Q: The target is an NlpE N-terminal domain-containing protein from Bacteroidota, and the binder is a 74-residue minibinder.

Target: MKSFSKIQFFIMAIAAILFNACNNGNQPSLDGTYINHAEGEFSIADDTLEVEHVQQRHYLIHRKTGFRIKNEAGKPGKLQQESEEWKAEYDIGSMSMTENKKARVISFDPDKGVLMLENSKYQRIN

Starting design: QSPLGFDLDEIAKKIEEHGFSAKNARRIAEKVGKAETFQAALDVLENAKMSEKAFDELEKLLKKQVEAYGGLNQ

Structure prediction before any mutation:
Amino acid sequence: MKSFSKIQFFIMAIAAILFNACNNGNQPSLDGTYINHAEGEFSIADDTLEVEHVQQRHYLIHRKTGFRIKNEAGKPGKLQQESEEWKAEYDIGSMSMTENKKARVISFDPDKGVLMLENSKYQRIN
Amino acid sequence: QSPLGFDLDEIAKKIEEHGFSAKNARRIAEKVGKAETFQAALDVLENAKMSEKAFDELEKLLKKQVEAYGGLNQ
């Protein structure tokens, strides 16, 4: 029974190494966290898209939006948050994804670490 | 009157239901009412930075109003 303990420790160490390798640089060129900050006349919004490769051309996009609605004097109110998850399919010829909820197109410029969604520019931070 | 036949009172009421002040909801609705295309109206709503739920509900309302207006103008 002591030998199982050594084997389990070895397996856990291998798993930790694999997780670190996945987290530290073997990400596909599109994977990452992309952010947009916008202030308008009626509200302020911070939007985060976490792009994650799953397999082949299939991606998951985790969206988290924080926004504050301005009052009549232009003062921002409390922070409100929303989150959702999109499935997306990447087309290498156009360097874009189409997400499954509204068929929105997400265009990428990998050299600049930028994505575009509905004319909003998101900058990669990692 | 709105080029696409939008009912601004109804639109402003819906915007206010999602947490905008009555004054700001009317201002947003007035900007929507000036839109000459449906996409321009959606761009007004997007620029107001409302929740996805609010945007979805307003988009449905705008589609309903445009379809009703277009049917009357046929």
């Amino acid at each position: 029974m002591k030998s199982f303990s050594k084997i389990q420790f070895f397996i856990m160490a291998i798993a930790a190494i694999l997780f670190n390798a996945c987290n530290n640089g073997n990400q596909p060129s599109l994977d990452g966290t992309y952010i947009n900050h916008a202030e308008g006349e009626f509200s302020i919004a911070d939007d985060t898209l976490e792009v994650e490769h799953v397999q082949q051309r299939h991606y998951l996009i985790h969206r988290k939006t924080g926004f504050r609605i301005k009052n009549e004097a232009g003062k921002p109110g409390k922070l409100q948050q929303e989150s959702e998850e999109w499935k997306a399919e990447y087309d290498i010829g156009s360097m874009s994804m189409t997400e499954n909820k509204k068929a929105r197109v997400i265009s990428f410029d990998p050299d600049k670490g930028v994505l575009m969604l509905e004319n909003s520019k998101y900058q990669r931070i990692n | 009157q709105s080029p696409l036949g939008f009912d601004l009172d109804e639109i402003a009421k819906k915007i206010e239901e999602h947490g905008f002040s009555a004054k700001n909801a009317r201002r947003i609705a007035e900007k929507v009412g000036k839109a000459e295309t449906f996409q321009a109206a959606l761009d007004v709503l997007e620029n107001a930075k409302m929740s996805e739920k609010a945007f979805d509900e307003l988009e449905k309302l705008l589609k309903k109003q445009v379809e009703a207006y277009g049917g009357l103008n046929q």

How does this design sit?

A: The binder's helix 2 and nearby Phe20 gather around target Phe42. The end of helix 3 meets target Ser43, and helix 4 faces a charged patch including target Lys102. All structures and outcomes here are computed, with no experimental check. Each round alters the template, meaning the best binder so far.

Q: First comes glutamine in place of Glu59, a helix 4 residue with no lasting target contact. Tighter or looser?

A: Neither; predicted affinity matches the template's. Gln59 also finds no partner, though the backbone of binder Lys53 gains a hydrogen bond to target Glu82.

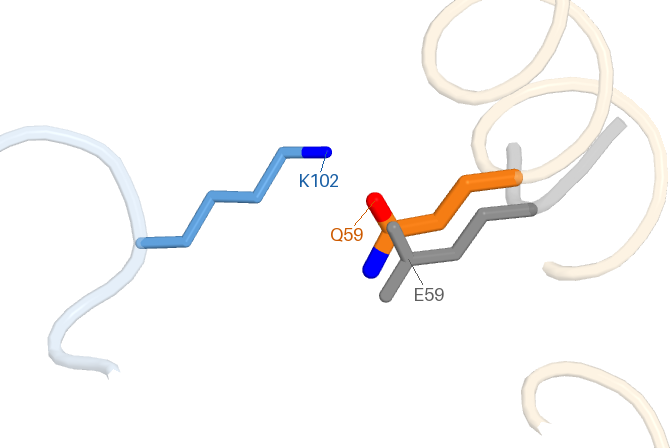
Glutamine (orange) in place of Glu59 (gray), with target Lys102 (blue). Each close-up shows one of several predicted models, with close polar atoms joined by dashes; the text counts only contacts that most of the models share.

Q: Glu46, in helix 3, lies near the like-charged target Glu118. What does proline in its place do to complex formation?

A: It is predicted to leave it unaffected. Pro46 makes no stable contact, so removing the repulsion this way seems insufficient.

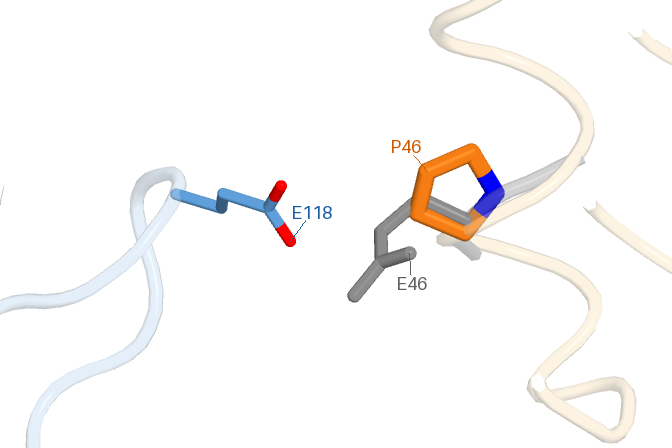
Proline in place of Glu46, with target Glu118.

Q: Could aspartate in place of the unengaged Glu59 cost some grip?

A: No, the modelled grip stays as before. The shorter acid is equally unengaged.

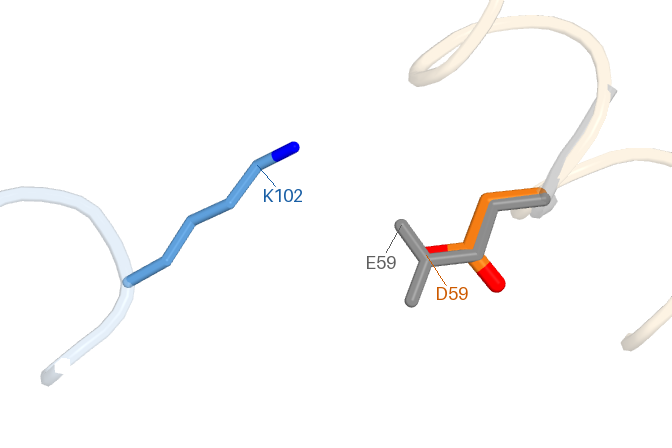
Aspartate in place of Glu59, with target Lys102.

Q: Loop residue Lys49 hydrogen-bonds through its backbone to target Ser43. Is binding tighter or looser with leucine in its place?

A: Far looser, by prediction. The variant cannot be placed reliably on the target, and since leucine has the same backbone, that bond doesn't explain why.

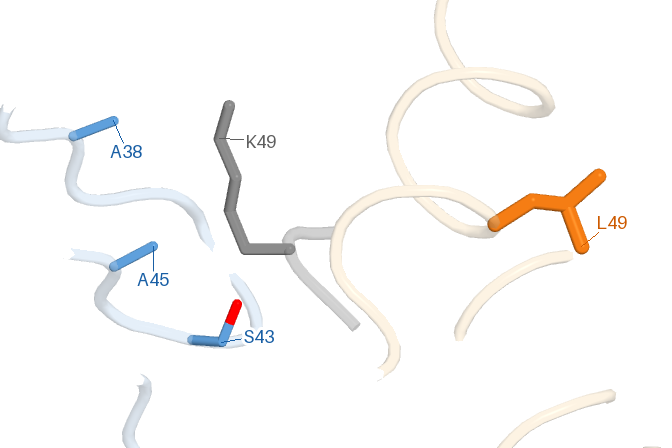
Leucine in place of Lys49, overlaid on the template's pose, with target Ala38, Ser43 and Ala45.

Q: How does glutamate in place of Asp9, in helix 1 and off the interface, affect complex formation?

A: No effect is predicted, probably because the charge is preserved and Glu9 also stays clear of the target.

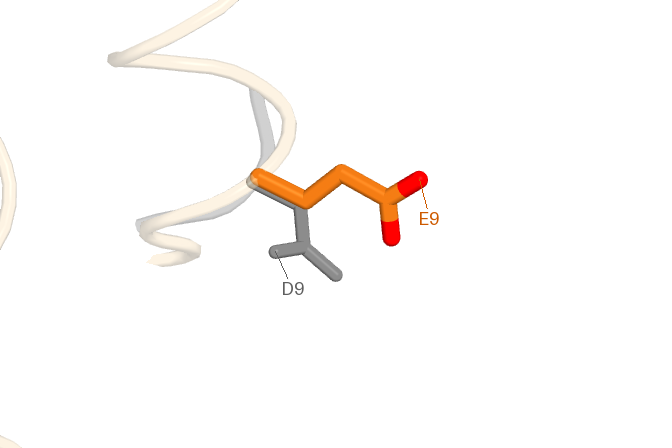
Glutamate in place of Asp9, with no target residue near enough to show.

Q: Loop residue Phe20 rests against target Phe42 and Ile69, while Asp56 in helix 4 forms a salt bridge with target Lys102. Could isoleucine in place of Phe20, plus glutamine in place of Asp56, weaken the grip?

A: Yes, the predicted grip loosens greatly, and no dependable binding arrangement emerges. Losing the aromatic ring, the charge pair or both could be responsible.

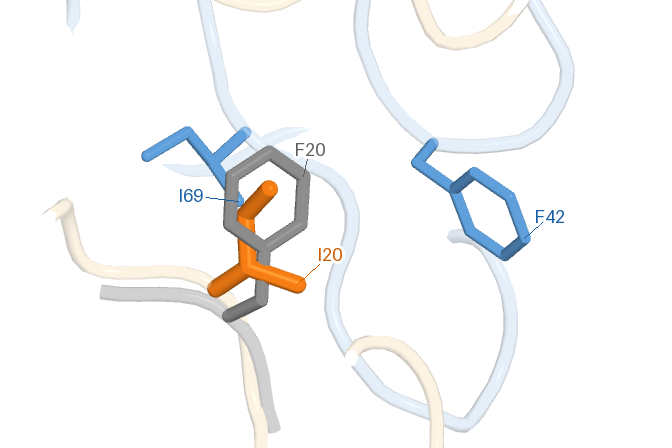
Isoleucine in place of Phe20, with target Phe42 and Ile69.

Q: Next is aspartate in place of Asn47, which grazes target Gly40 from helix 3. Tighter or looser?

A: Neither, as computed. Asp47 keeps that glancing contact, apparently too marginal for its charge to matter.

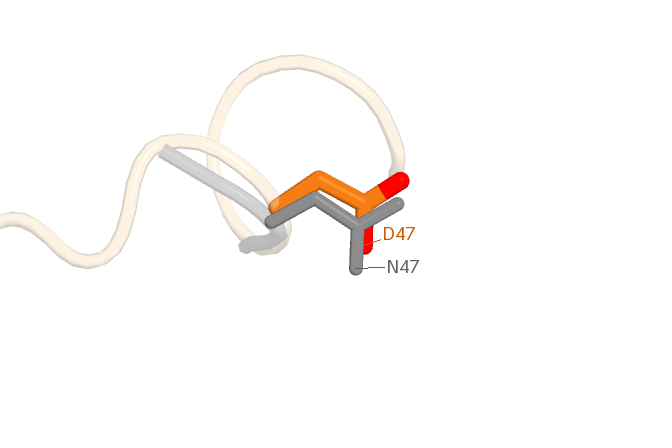
Aspartate in place of Asn47, with no target residue near enough to show.

Q: In helix 2, Lys31 pairs with target Glu41 and leans on Phe42; in helix 4, Phe55 just brushes target Lys102. What follows from glutamate in place of Lys31 with valine in place of Phe55?

A: Complex formation is predicted to be unaffected. Neither new residue holds a contact, while the backbone of binder Lys53 bonds to target Glu82. The lysine's salt bridge looks dispensable in this combination.

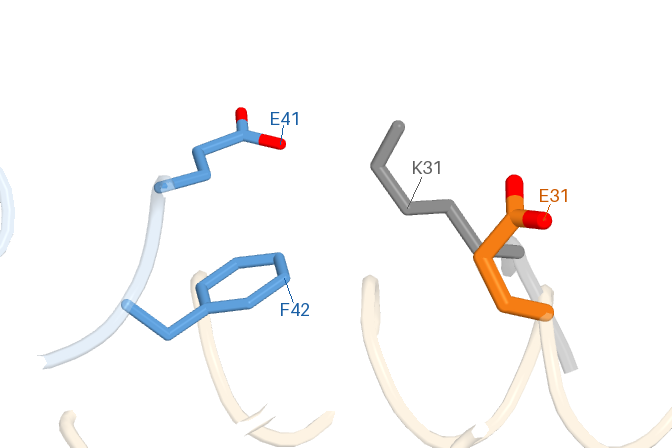
Glutamate in place of Lys31, with target Glu41 and Phe42.

Q: Could arginine in place of Glu46, the acid near target Glu118, cost some grip?

A: No, the predicted grip tightens, and this becomes the template. Arg46 lies against Glu118 in a salt bridge, and binder Glu59 gains one with target Lys102. Since proline made no difference, the benefit probably comes from adding attraction beyond removing repulsion.

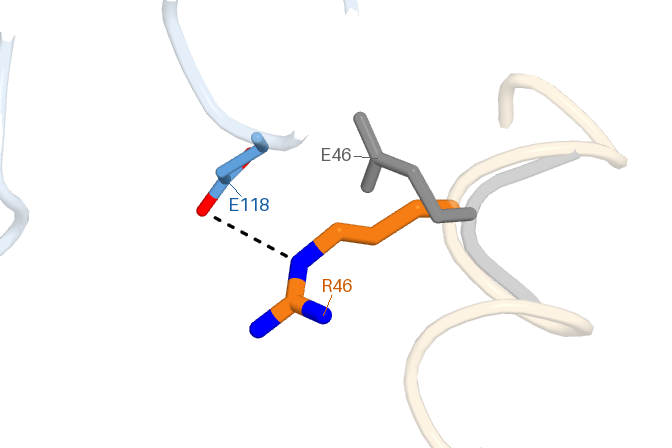
Arginine in place of Glu46, with target Glu118.

Q: Lys49 now touches target Ala45 as well as Ser43, and Lys53 in helix 4 skims target Glu82. Is glutamate in place of Lys49, with phenylalanine in place of Lys53, tighter or looser?

A: Much looser, in the prediction. Glu49 keeps the Ser43 bond and meets target Ala38, and the Phe53 backbone bonds to Glu82, but binder Arg46 loses its close fit against target Glu118. That loss may contribute, though neither substitution can be blamed alone.

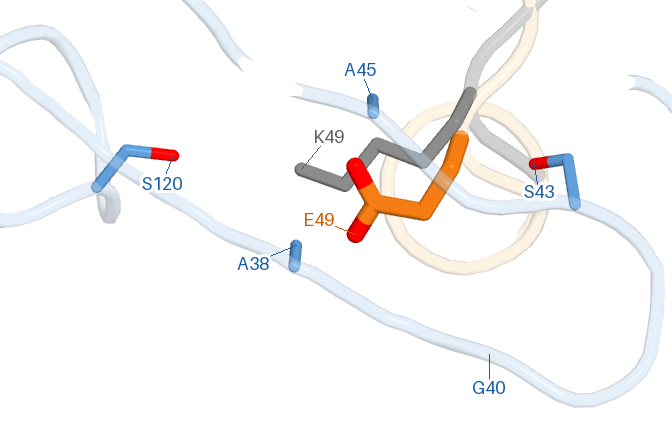
Glutamate in place of Lys49, with target Ala38, Gly40, Ser43, Ala45 and Ser120.

Q: Glu52, early in helix 4, forms salt bridges with target Arg63, Lys102 and Arg104, bonds through its backbone to Glu82, and presses against the like-charged Glu84. What does proline in its place do?

A: Complex formation is predicted to be favoured, and Pro52 joins the template. It rests on target Thr65, while binder Ser51 gains a hydrogen bond to target Glu82. Proline often suits a helix's first turn; that and relief from Glu84 may outweigh the lost bridges.

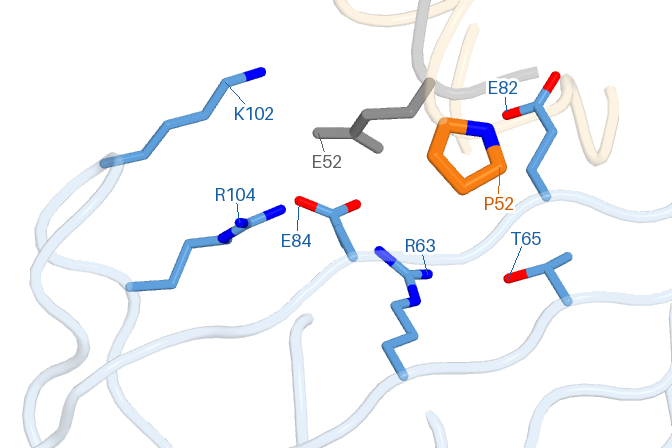
Proline in place of Glu52, with target Arg63, Thr65, Glu82, Glu84, Lys102 and Arg104.

Q: Ala48 ends helix 3, its backbone bonded to target Ser43. Could serine in its place loosen the grip?

A: No, the expected grip is unchanged. Ser48 retains the bond, and its hydroxyl seems to add nothing.

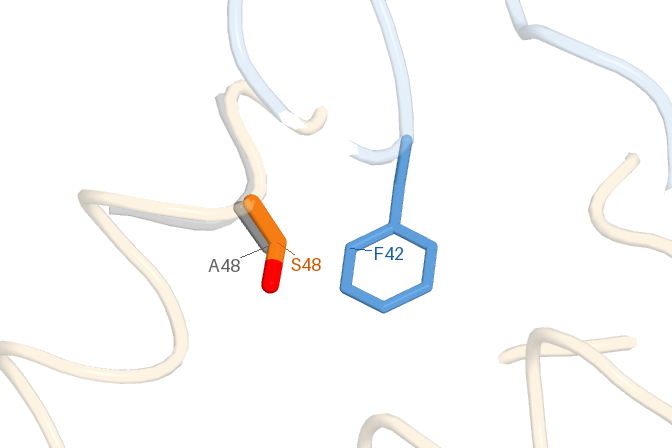
Serine in place of Ala48, with target Phe42.

Q: Asn24, in helix 2, touches target Phe42 and hydrogen-bonds to the backbone of target Asn71. Tighter or looser with valine in its place?

A: Predicted binding is far looser, with no trustworthy placement. Valine's side chain cannot make that bond and its branching suits helices less well; either may matter.

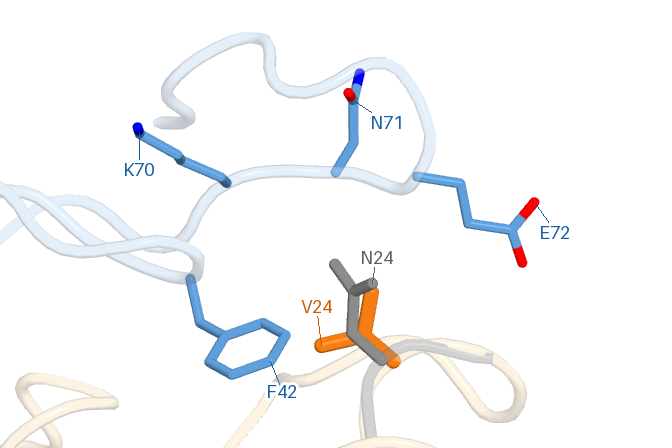
Valine in place of Asn24, with target Phe42, Lys70, Asn71 and Glu72.

Q: With Glu59 now paired to target Lys102, how does leucine in its place affect complex formation?

A: It is predicted to be disfavoured. Leu59 has no partner, and binder Asp56 loses its bridges to target Lys101 and Lys102. The earlier tolerance here probably reflects a template in which Glu59 had no bridge to lose.

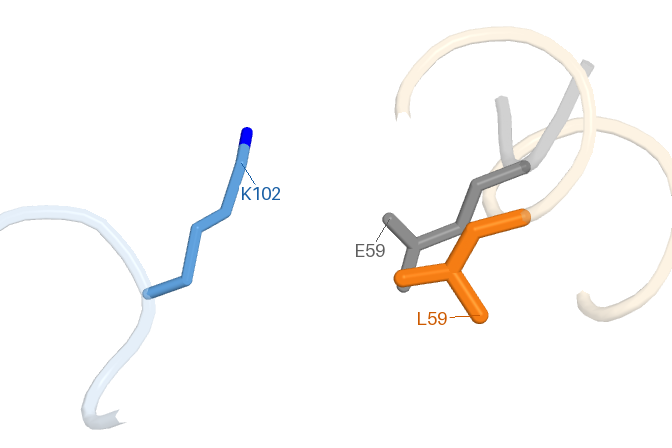
Leucine in place of Glu59, with target Lys102.

Q: Could lysine in place of Ser21, a loop residue against target Glu72, cost some grip?

A: No, the computed grip holds level. Lys21 still touches Glu72, and binder Lys23 and Asn24 add contacts with it. No salt bridge forms, perhaps explaining why the charge brings nothing.

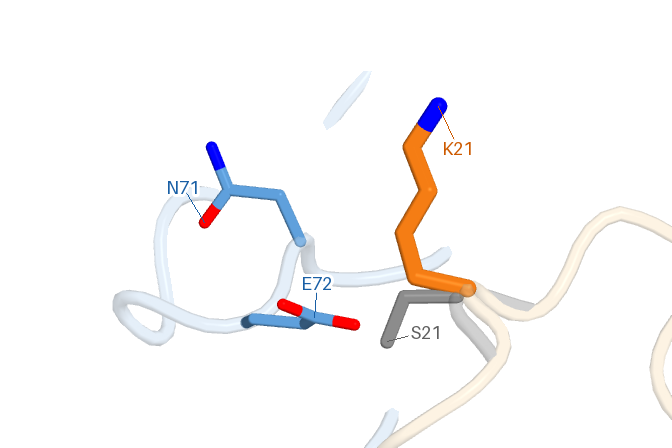
Lysine in place of Ser21, with target Asn71 and Glu72.

Q: Arg27, in helix 2, bridges to target Glu41 and lies against Phe42. Is lysine in its place tighter or looser?

A: Neither; modelled affinity is about equal. Lys27 keeps the Phe42 contact without the bridge, and binder Asp56 loses its pairing with target Lys101. Covering the ring may matter more here than pairing charges.

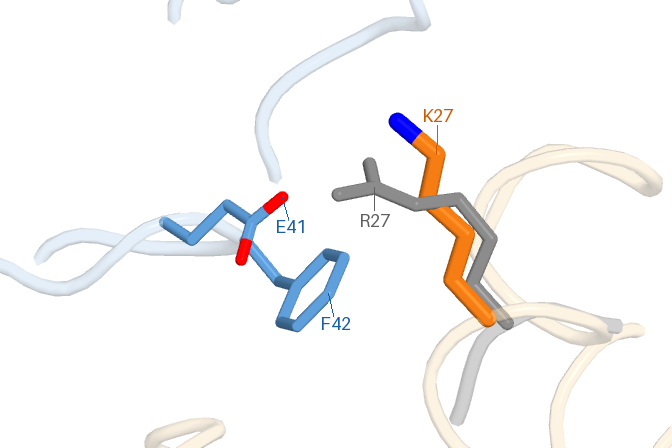
Lysine in place of Arg27, with target Glu41 and Phe42.

Q: What about isoleucine in place of Glu59, the partner of target Lys102?

A: Complex formation is predicted to suffer. Ile59 makes no lasting contact, and binder Asp56 parts from target Lys101. As with leucine, the missing charge is the likely cause.

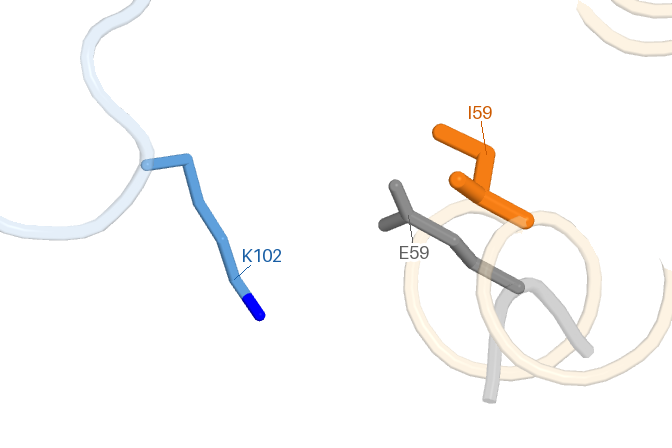
Isoleucine in place of Glu59, with target Lys102.

Q: Lys31 pairs with target Glu41, while Lys49 touches target Ala38 and bonds to Ser43. Could arginine in place of Lys31, with leucine in place of Lys49, cost some grip?

A: No, the predicted grip tightens, and both enter the template. Arg31 keeps the bridge and adds contact with target Phe42. Leu49 disengages, while binder Met50 settles against target Ala38, Glu39 and Ser43. That extra packing may explain the gain, but neither substitution earns sole credit. Leu49 alone fared far worse in the starting design, so its effect seems to depend on context.

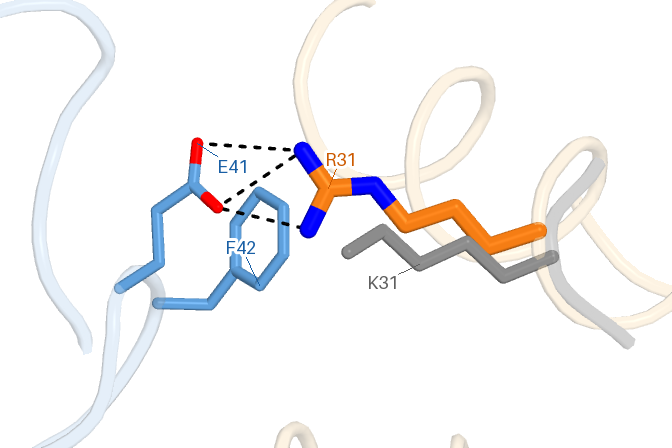
Arginine in place of Lys31, with target Glu41 and Phe42.

Q: Which design is best overall?

A: The one carrying Arg31, Arg46, Leu49 and Pro52. It is predicted to bind far better than the start, with a confidently modelled interface.

Final design: QSPLGFDLDEIAKKIEEHGFSAKNARRIAERVGKAETFQAALDVLRNALMSPKAFDELEKLLKKQVEAYGGLNQ

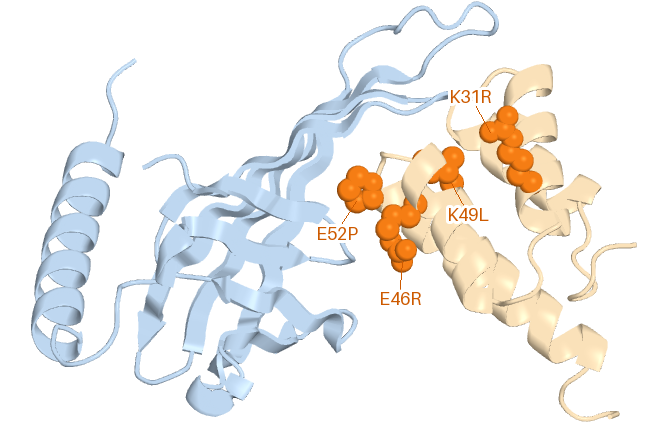
The final complex, with the target pale blue, the binder pale orange and the substituted side chains as orange spheres.

Q: What does this target want from a binder?

A: The predictions favour surrounding target Phe42 with the binder's aromatic Phe20, hydrophobic Ile28 and long basic side chains at 27 and 31, while the amide of Asn24 bonds to the target's backbone. They favour arginine at 46 opposite target Glu118, Met50 lying across the region around target Ser43, proline at 52, and acids at 56 and 59 facing target Lys101 and Lys102.

They argue against valine at 24, hydrophobic residues at 59 once its salt bridge exists, and giving up Phe20 and Asp56 together. Position 49 calls for caution, since changing it is favoured only alongside Arg31 in a template already carrying Arg46 and Pro52.